The target was a polyketide cyclase/dehydrase from Halobacteria, modelled with this sequence, which may represent a single domain: MATTTIEETHVSKVFVAADYRTVWEYITDPMNVPECYPNWTTSVAPEKRHYRGVGTRGDEFTMTPHLDEESGVVDFEIDAGSPVERPRSRLFAIDEHHCLLIHLAVRWEGVDDHGWQEHKRETDEDLGRMKRLVEIDS

The starting binder was a nanobody, numbered here sequentially along its chain: QLQLVESGGGLVQAGGSLRLSCTASGSTNNMGWFRQGPGKEREFVAYILRLSDSTYYADSVKGRFTISRDNAKNTLYLQMNSLKSEDTAVYYCAASQVGGTTVPYVWGKGTRVTVSS

In silico complex, binder last:
């Protein structure tokens, strides 16, 4: 049984100067993913029961949202084979015009140290991009 | 309740052009066009993001169709050029609706496009 340490996790976070509904609507529509996360997703298209995505390496995957607006849960189930991944994000209202978005990354099996460091950097950049896009339109 | 009303459908010869419009009764988020051909399931055509105006197209329409929106008029457009008989369908305007289902859209009633050979 593997032991997980803090070094095998990463929390990205941003303070967003926008109301809760505005941020919620942006981060929960899978069609926004290529704009928000261009480091890992090139395109997304809706299908009958889920969304089909194409990653930056050309890999196909399906994306299924698991959302709870009241608790701020924004989990996307990503299925590109085994194992099924579920990136986890949480949105918190700070006040009427400010939110905190956090994203938990857990190091997956098979990623080398370089790939894991790149993933952490890219995730921080992605949250920063989301913040910028949402704040400009607010 | 948000309502979407499509217009601009009709009969057009193959190789021709047609422009569809969709007027929303209130503020919208991301919007798109879907279509349902005879005996087929509803399929994605085009999508436009509210914040960036980034656009996405089904492979079957890339280069021929252009989606756009006019936020001041709450109106979504689909310019359809070089039409083919396989483009014959009822075209539906859709706006994203966040509410806990995996593909939650508000749908218009549709506008029929018939492409004759």
């Amino acid at each position: 049984m593997a032991t997980t340490t803090i070094e095998e996790t990463h929390v990205s976070k941003v303070f967003v100067a926008a109301d809760y509904r505005t941020v919620w609507e942006y981060i929960t529509d899978p069609m926004n993913v290529p704009e928000c996360y261009p480091n890992w997703t090139t395109s997304v298209a809706p299908e009958k029961r889920h969304y089909r995505g194409v990653g930056t390496r050309g890999d196909e995957f399906t994306m299924t949202p698991h959302l709870d607006e009241e608790s701020g849960v924004v989990d996307f189930e990503i299925d590109a084979g085994s194992p099924v991944e579920r990136p986890r994000s949480r949105l918190f209202a700070i006040d009427e015009h400010h939110c905190l978005l956090i994203h938990l990354a857990v190091r997956w099996e098979g990623v080398d140290d370089h790939g894991w460091q790149e993933h952490k950097r890219e995730t921080d950049e992605d949250l920063g991009r989301m913040k910028r896009l949402v704040e400009i339109d607010s | 309740q948000l309502q979407l009303v499509e217009s601009g459908g009709g009969l057009v010869q193959a190789g021709g052009s047609l422009r569809l419009s969709c007027t929303a009764s209130g503020s919208t988020n991301n919007m798109g066009w879907f279509r349902q051909g005879p005996g087929k399931e509803r399929e994605f055509v085009a999508y436009i993001l509210r914040l960036s105006d980034s656009t996405y197209y089904a492979d079957s329409v890339k280069g021929r169709f252009t989606i756009s929106r006019d936020n001041a008029k709450n109106t979504l457009y689909l310019q359809m050029n070089s039409l083919k008989s396989e483009d014959t369908a009822v075209y539906y305007c859709a706006a994203s609706q966040v509410g806990g289902t995996t593909v939650p859209y508000v749908w218009g009633k549709g506008t029929r496009v018939t492409v004759s050979s």

All structures and outcomes below were predicted by a computational model, and none was tested by experiment.

The first variant mutated binder serine 52 to leucine, removing a hydrogen bond to target Glu35. It ranked better than the starting design and became the template, the design on which further mutations were made. Leu52 lay against target Glu35 and Leu133, and the pose shifted. Binder Ser54 took over hydrogen bonding to Glu35, and the backbone of binder Gly99 bonded to target Arg21 and Glu25, while the salt bridge from binder Glu41 to target Lys48 was lost. The gain probably came from covering nonpolar surface at Leu133 without leaving Glu35 short of a polar partner.

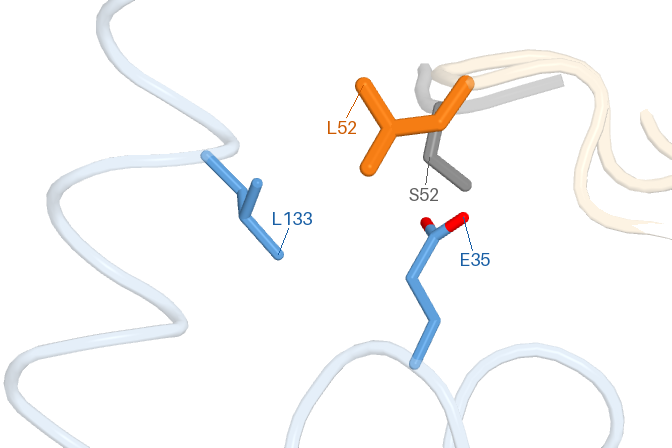
Binder serine 52 to leucine beside target Glu35 and Leu133, with the old side chain in gray, the new one in orange and target residues in blue. These views use one predicted model apiece and draw its polar contacts as dashes; only those that persist from model to model count as bonds in the text.

Binder asparagine 29, which only grazed target Glu25, was next changed to tyrosine. The mutation was computed to be unfavorable and was not kept. Tyr29 made only glancing contact with target Tyr26, Asn32 and Asp137. Binder Glu41 regained its salt bridge and binder Val98 met Glu25, but binder Gly99 lost its backbone bond to target Arg21. The ring apparently added bulk without finding a snug site.

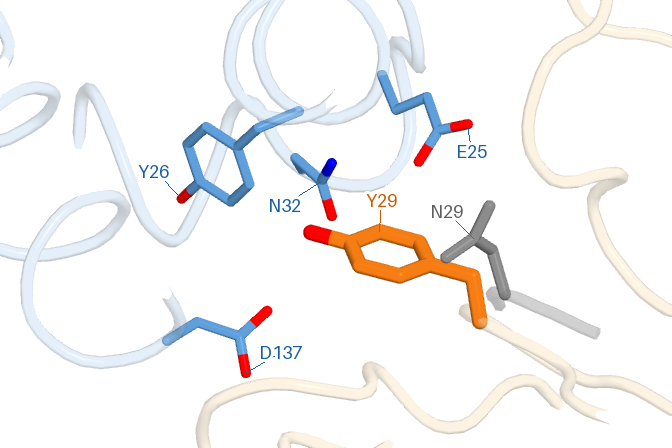
Binder asparagine 29 to tyrosine, with target Glu25, Tyr26, Asn32 and Asp137.

Threonine 102 to asparagine replaced a binder residue that was hydrogen-bonded to target Thr28. The ranking was essentially unchanged, and the template stayed as it was. Asn102 had no stable contact with the target, which suggested that the bond to Thr28 contributed little.

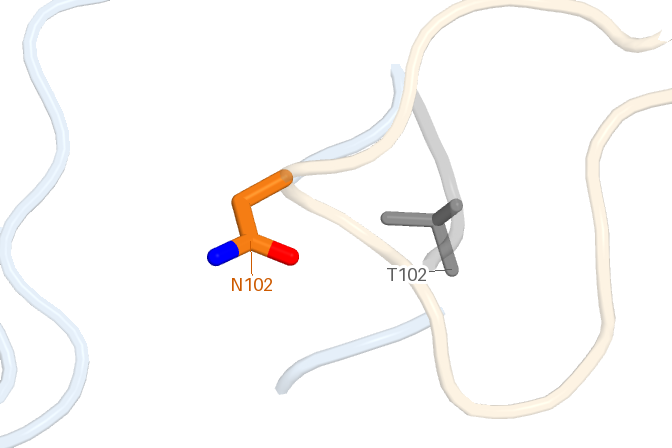
Binder threonine 102 to asparagine, with the earlier binder overlaid on the new pose and no target residue near enough to be shown.

Two binder mutations were then combined, arginine 50 to tyrosine and glycine 100 to aspartate. Arg50 had formed a salt bridge with target Asp137, and Gly100 a backbone hydrogen bond with target Arg21. By the model, this variant was less likely to bind, and it was set aside. Neither new residue held a contact with the target, and the bond from binder Gly99 to Arg21 also disappeared. Although aspartate can pair with arginine, Asp100 did not do so. Either the missing charge pair or the loosened loop could have accounted for the result.

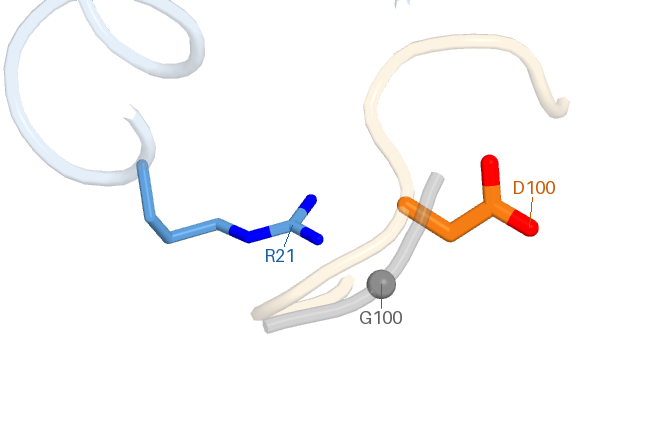
Binder glycine 100 to aspartate, with target Arg21.

Glycine 100 to leucine, made alone, again altered the binder residue whose backbone bonded to target Arg21. It ranked worse, so the glycine remained. Leu100 found no lasting partner and binder Gly99 again let go of Arg21, although the binder regained the Glu41 salt bridge and brought Val98 against target Glu25. Since a charged and a nonpolar replacement were accompanied by the same backbone losses, the loop may have needed the flexibility or small size of glycine to approach Arg21.

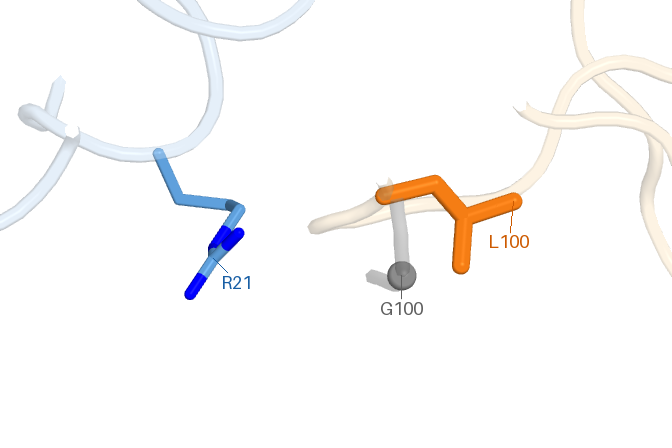
Binder glycine 100 to leucine, with target Arg21.

The next variant carried leucine 51 to isoleucine and threonine 101 to serine. Binder Leu51 had rested against target Tyr26, Leu133 and Asp137, whereas binder Thr101 had no consistent contact. The pair was superior by the score, and both mutations entered the template. Ile51 touched the same residues as the leucine, and Ser101 remained unengaged. The contacts therefore did not explain the improvement, and it could not be assigned to either mutation.

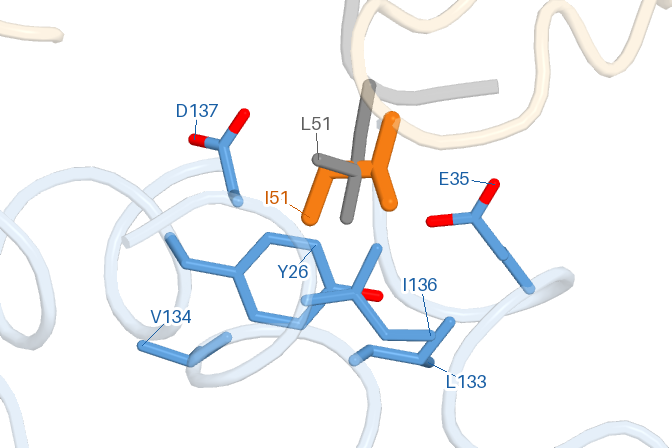
Binder leucine 51 to isoleucine, among target residues including Tyr26, Leu133 and Asp137.

On this template, asparagine 29 to tyrosine was paired with methionine 31 to alanine. Binder Asn29 now formed a hydrogen bond with target Glu25, while binder Met31 did not reliably reach the target. The combination was computed to be unfavorable and was dropped. Tyr29 merely brushed target Glu25, Tyr26, Asn32 and Asp137, Ala31 made no stable contact, and binder Thr102 lost its bond to target Thr28. Exchanging a hydrogen bond for loose contacts was a plausible cost, though removing the methionine might also have disturbed the nanobody's own packing.

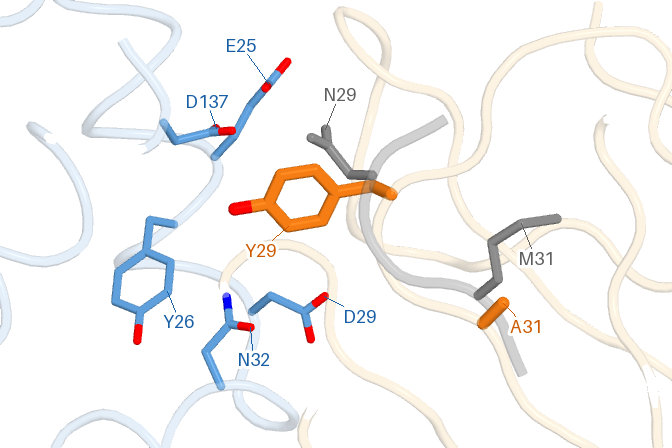
Binder asparagine 29 to tyrosine and methionine 31 to alanine, with target Glu25, Tyr26, Asp29, Asn32 and Asp137.

Leucine 52 to glycine removed the binder side chain that lay against target Glu35 and Leu133. This variant ranked far worse, and Leu52 was retained. The model could no longer place the binder with confidence, so no new contacts could be described. The leucine was probably an important nonpolar anchor, and glycine may also have made its loop too mobile.

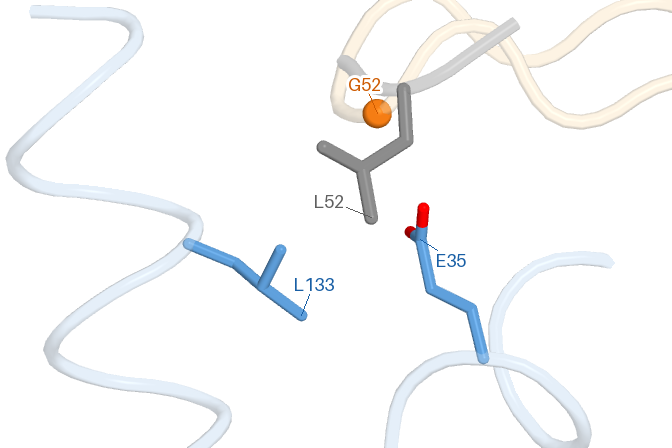
Binder leucine 52 to glycine, with target Glu35 and Leu133.

Asparagine 29 to tyrosine was also tested together with leucine 49 to threonine. In the template, binder Asn29 bonded to target Glu25, and binder Leu49 sat against target Met31 and Glu35. The result was inferior by the score, and neither mutation was carried forward. This time Tyr29 settled against target Tyr26 and hydrogen-bonded to target Asn32, while Thr49 bonded to Glu35 but no longer reached Met31. Binder Tyr47 traded its bond to the backbone of target Val44 for one to target Asp29, and binder Thr102 parted from target Glu25 and Thr28. The new polar contacts may not have repaid the lost cover on Met31, but Tyr29 had also been unfavorable alone, so the effect of Thr49 remained uncertain.

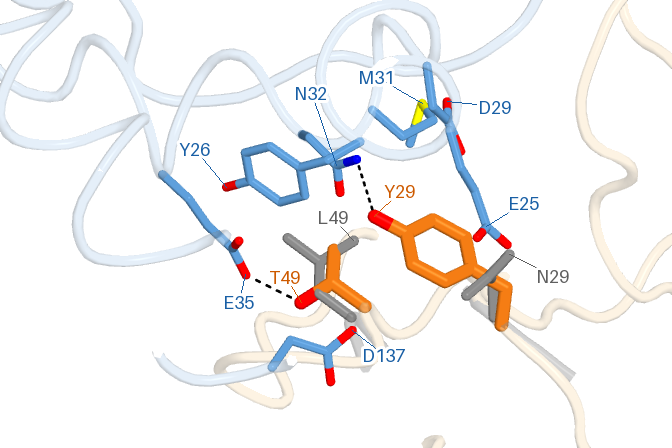
Binder leucine 49 to threonine and asparagine 29 to tyrosine, with target residues including Tyr26, Met31, Asn32 and Glu35.

Leucine 52 to isoleucine changed the branching of the binder side chain in contact with target Glu35 and Leu133. The model judged this variant less likely to bind, and the template kept its leucine. Ile52 touched the same residues, but the hydrogen bonds from binder Tyr47 to the backbone of target Val44 and from binder Thr102 to target Thr28 were lost. Branching closer to the backbone may have altered how the binder was seated, implying that shape mattered here as well as hydrophobicity.

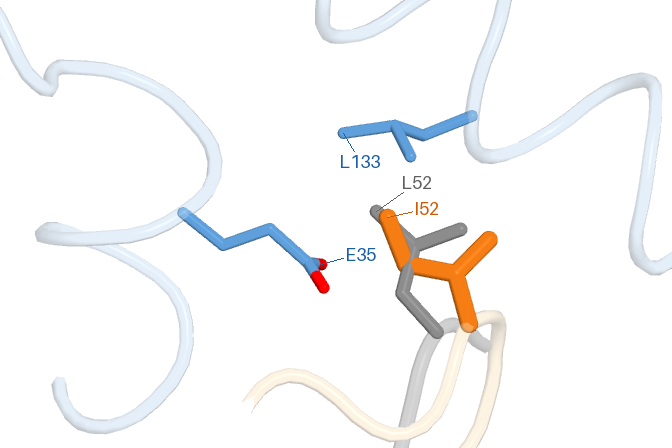
Binder leucine 52 to isoleucine, with target Glu35 and Leu133.

Serine 54 to threonine and glutamine 97 to glycine were introduced together. Binder Ser54 had hydrogen-bonded to target Glu35, and binder Gln97 had only skimmed target Glu25. The variant ranked worse and was discarded. Thr54 preserved the bond to Glu35, Gly97 had no stable contact, and the pose shifted. Binder Tyr47 again switched from target Val44 to target Asp29, and binder Arg50 pressed against target Asp137, while binder Gly99 and Thr102 lost their contacts with Glu25. An extra glycine may have loosened the loop bearing those last two residues, although the added methyl group at position 54 could also have moved the binder.

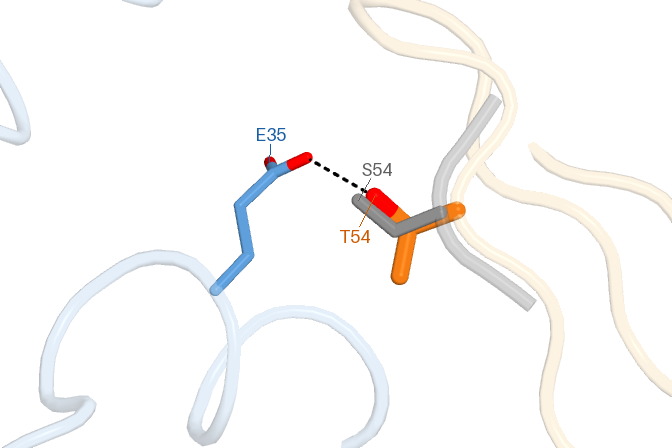
Binder serine 54 to threonine, with target Glu35.

Another variant combined tyrosine 47 to glutamate with arginine 50 to lysine. Binder Tyr47 had lain against target Met31 and hydrogen-bonded to the target backbone at Met31 and Val44, while binder Arg50 had paired with target Asp137. The change was computed to be strongly unfavorable and was not adopted. Lys50 kept the salt bridge, whereas Glu47 still touched Met31 but made neither backbone bond. Binder Ile51 gained contact with target Ile136, and binder Thr102 lost target Glu25 and Thr28. Replacing the tyrosine with a negative charge near an acidic target surface was the likelier cause, but the two mutations were not tested separately.

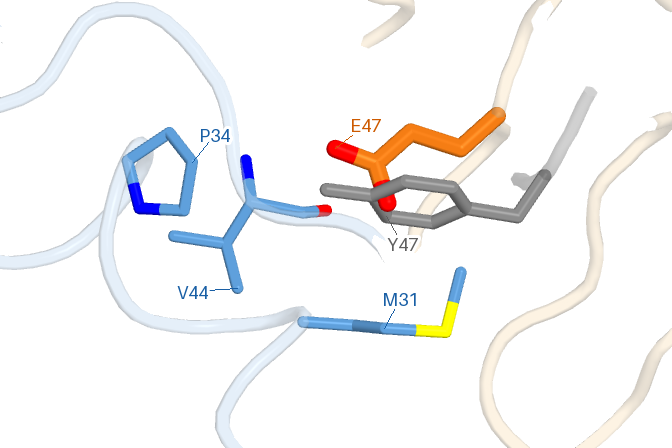
Binder tyrosine 47 to glutamate, with target Met31, Pro34 and Val44.

Serine 96 to lysine was then made alongside threonine 102 to glycine. Binder Ser96 had been in marginal contact with target Asp29, and binder Thr102 had leaned on target Glu25 and bonded to target Thr28. By the model, the variant was more likely to bind, and it became the template. The new residues made little contact themselves, with Lys96 just reaching target Asp29 and Tyr51, and Gly102 just reaching target Leu67. Elsewhere, binder Phe44 met target Ser43, binder Tyr105 met target Pro46, and binder Tyr56 bonded to the backbone of target Glu35. Binder Ile51 and Leu52 lost contact with target Leu133 and Glu35, respectively. A positive charge near Asp29 may have helped, or the glycine may have let the loop settle differently, but neither effect was isolated.

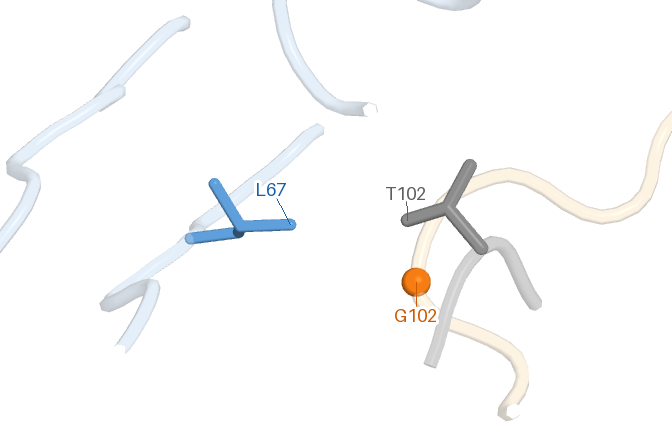
Binder threonine 102 to glycine near target Leu67, with the earlier binder overlaid on the new pose.

Tyrosine 105 to asparagine replaced a binder residue that hydrogen-bonded to target Asp29 and nestled among target Asp29, Met31, Pro46 and Tyr51. By the score it was far inferior, and Tyr105 stayed. Asn105 had no persistent contact, and the pose shifted. Binder Phe34 lost target Ala45, binder Phe44 moved from target Ser43 to Pro46, and binder Tyr47 lost its bond to target Val44, although binder Ile51 and Leu52 recovered their earlier contacts. The short amide was presumably unable to span the surface that the aromatic ring had covered.

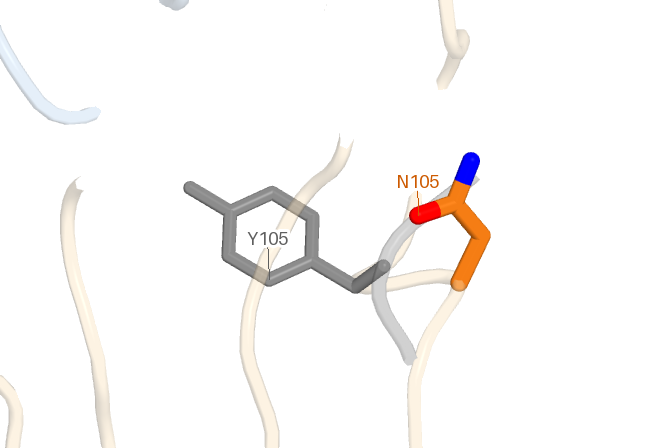
Binder tyrosine 105 to asparagine, with the earlier binder overlaid on the new pose and no target residue near enough to be shown.

Leucine 52 to tyrosine enlarged a binder residue that in this template rested on target Leu133. The variant ranked far worse and was not kept. Tyr52 maintained that contact and also reached target Ile136, but the salt bridge between binder Arg50 and target Asp137 was lost. The larger ring probably crowded this target helix and disrupted the neighboring charge pair.

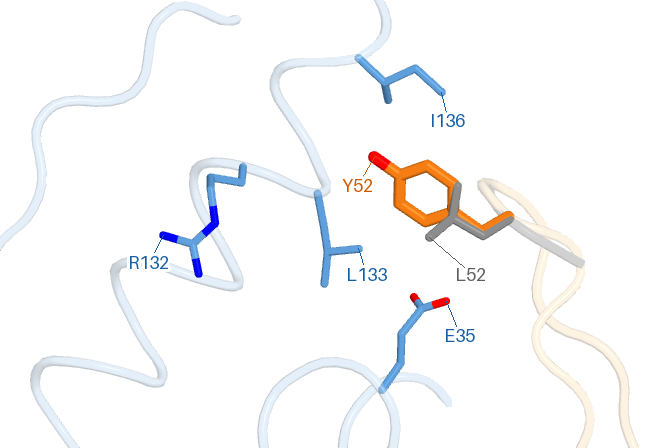
Binder leucine 52 to tyrosine, with target Glu35, Arg132, Leu133 and Ile136.

The best design overall thus carried leucine 51 to isoleucine, serine 52 to leucine, serine 96 to lysine, threonine 101 to serine and threonine 102 to glycine. It ranked far better than the starting nanobody, and its interface was predicted with confidence.

Its sequence was: QLQLVESGGGLVQAGGSLRLSCTASGSTNNMGWFRQGPGKEREFVAYILRILDSTYYADSVKGRFTISRDNAKNTLYLQMNSLKSEDTAVYYCAAKQVGGSGVPYVWGKGTRVTVSS

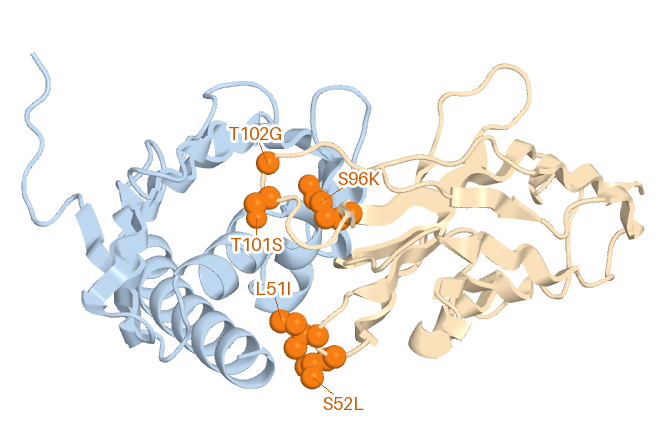
The whole final complex, with the target in pale blue, the binder in pale orange and the side chains that differ from the start as orange spheres.

Taken together, the predictions favored a binder that engaged two areas of this target. At the target helix bearing Leu133 and Asp137, they favored a medium-sized aliphatic side chain at binder position 52, where leucine outranked serine and isoleucine and far outranked glycine and tyrosine. Beside it, binder Ile51 covered target Tyr26, and binder Arg50 supplied a positive charge for Asp137. Around target Asp29, Met31 and Val44 to Pro46, they favored aromatic side chains that could also form hydrogen bonds, namely binder Tyr105 and, on less direct evidence, Tyr47. Binder Phe34, Phe44, Leu49 and Trp107 added nonpolar contact there. Hydrogen bonds from binder Asn30 to target Asp29 and Asn32, and from binder Ser54 and Tyr56 to target Glu35, completed the modelled site along with one from the backbone of binder Gly99 to target Glu25, though these were not tested individually.

In the binder's long loop, the predictions favored keeping Gly100 and introducing Lys96 and Gly102 as a pair. They disfavored tyrosine at binder position 29, any tested departure from Leu52, and the variants that gave up Tyr47, Tyr105 or the salt bridge to target Asp137, even where new contacts appeared elsewhere.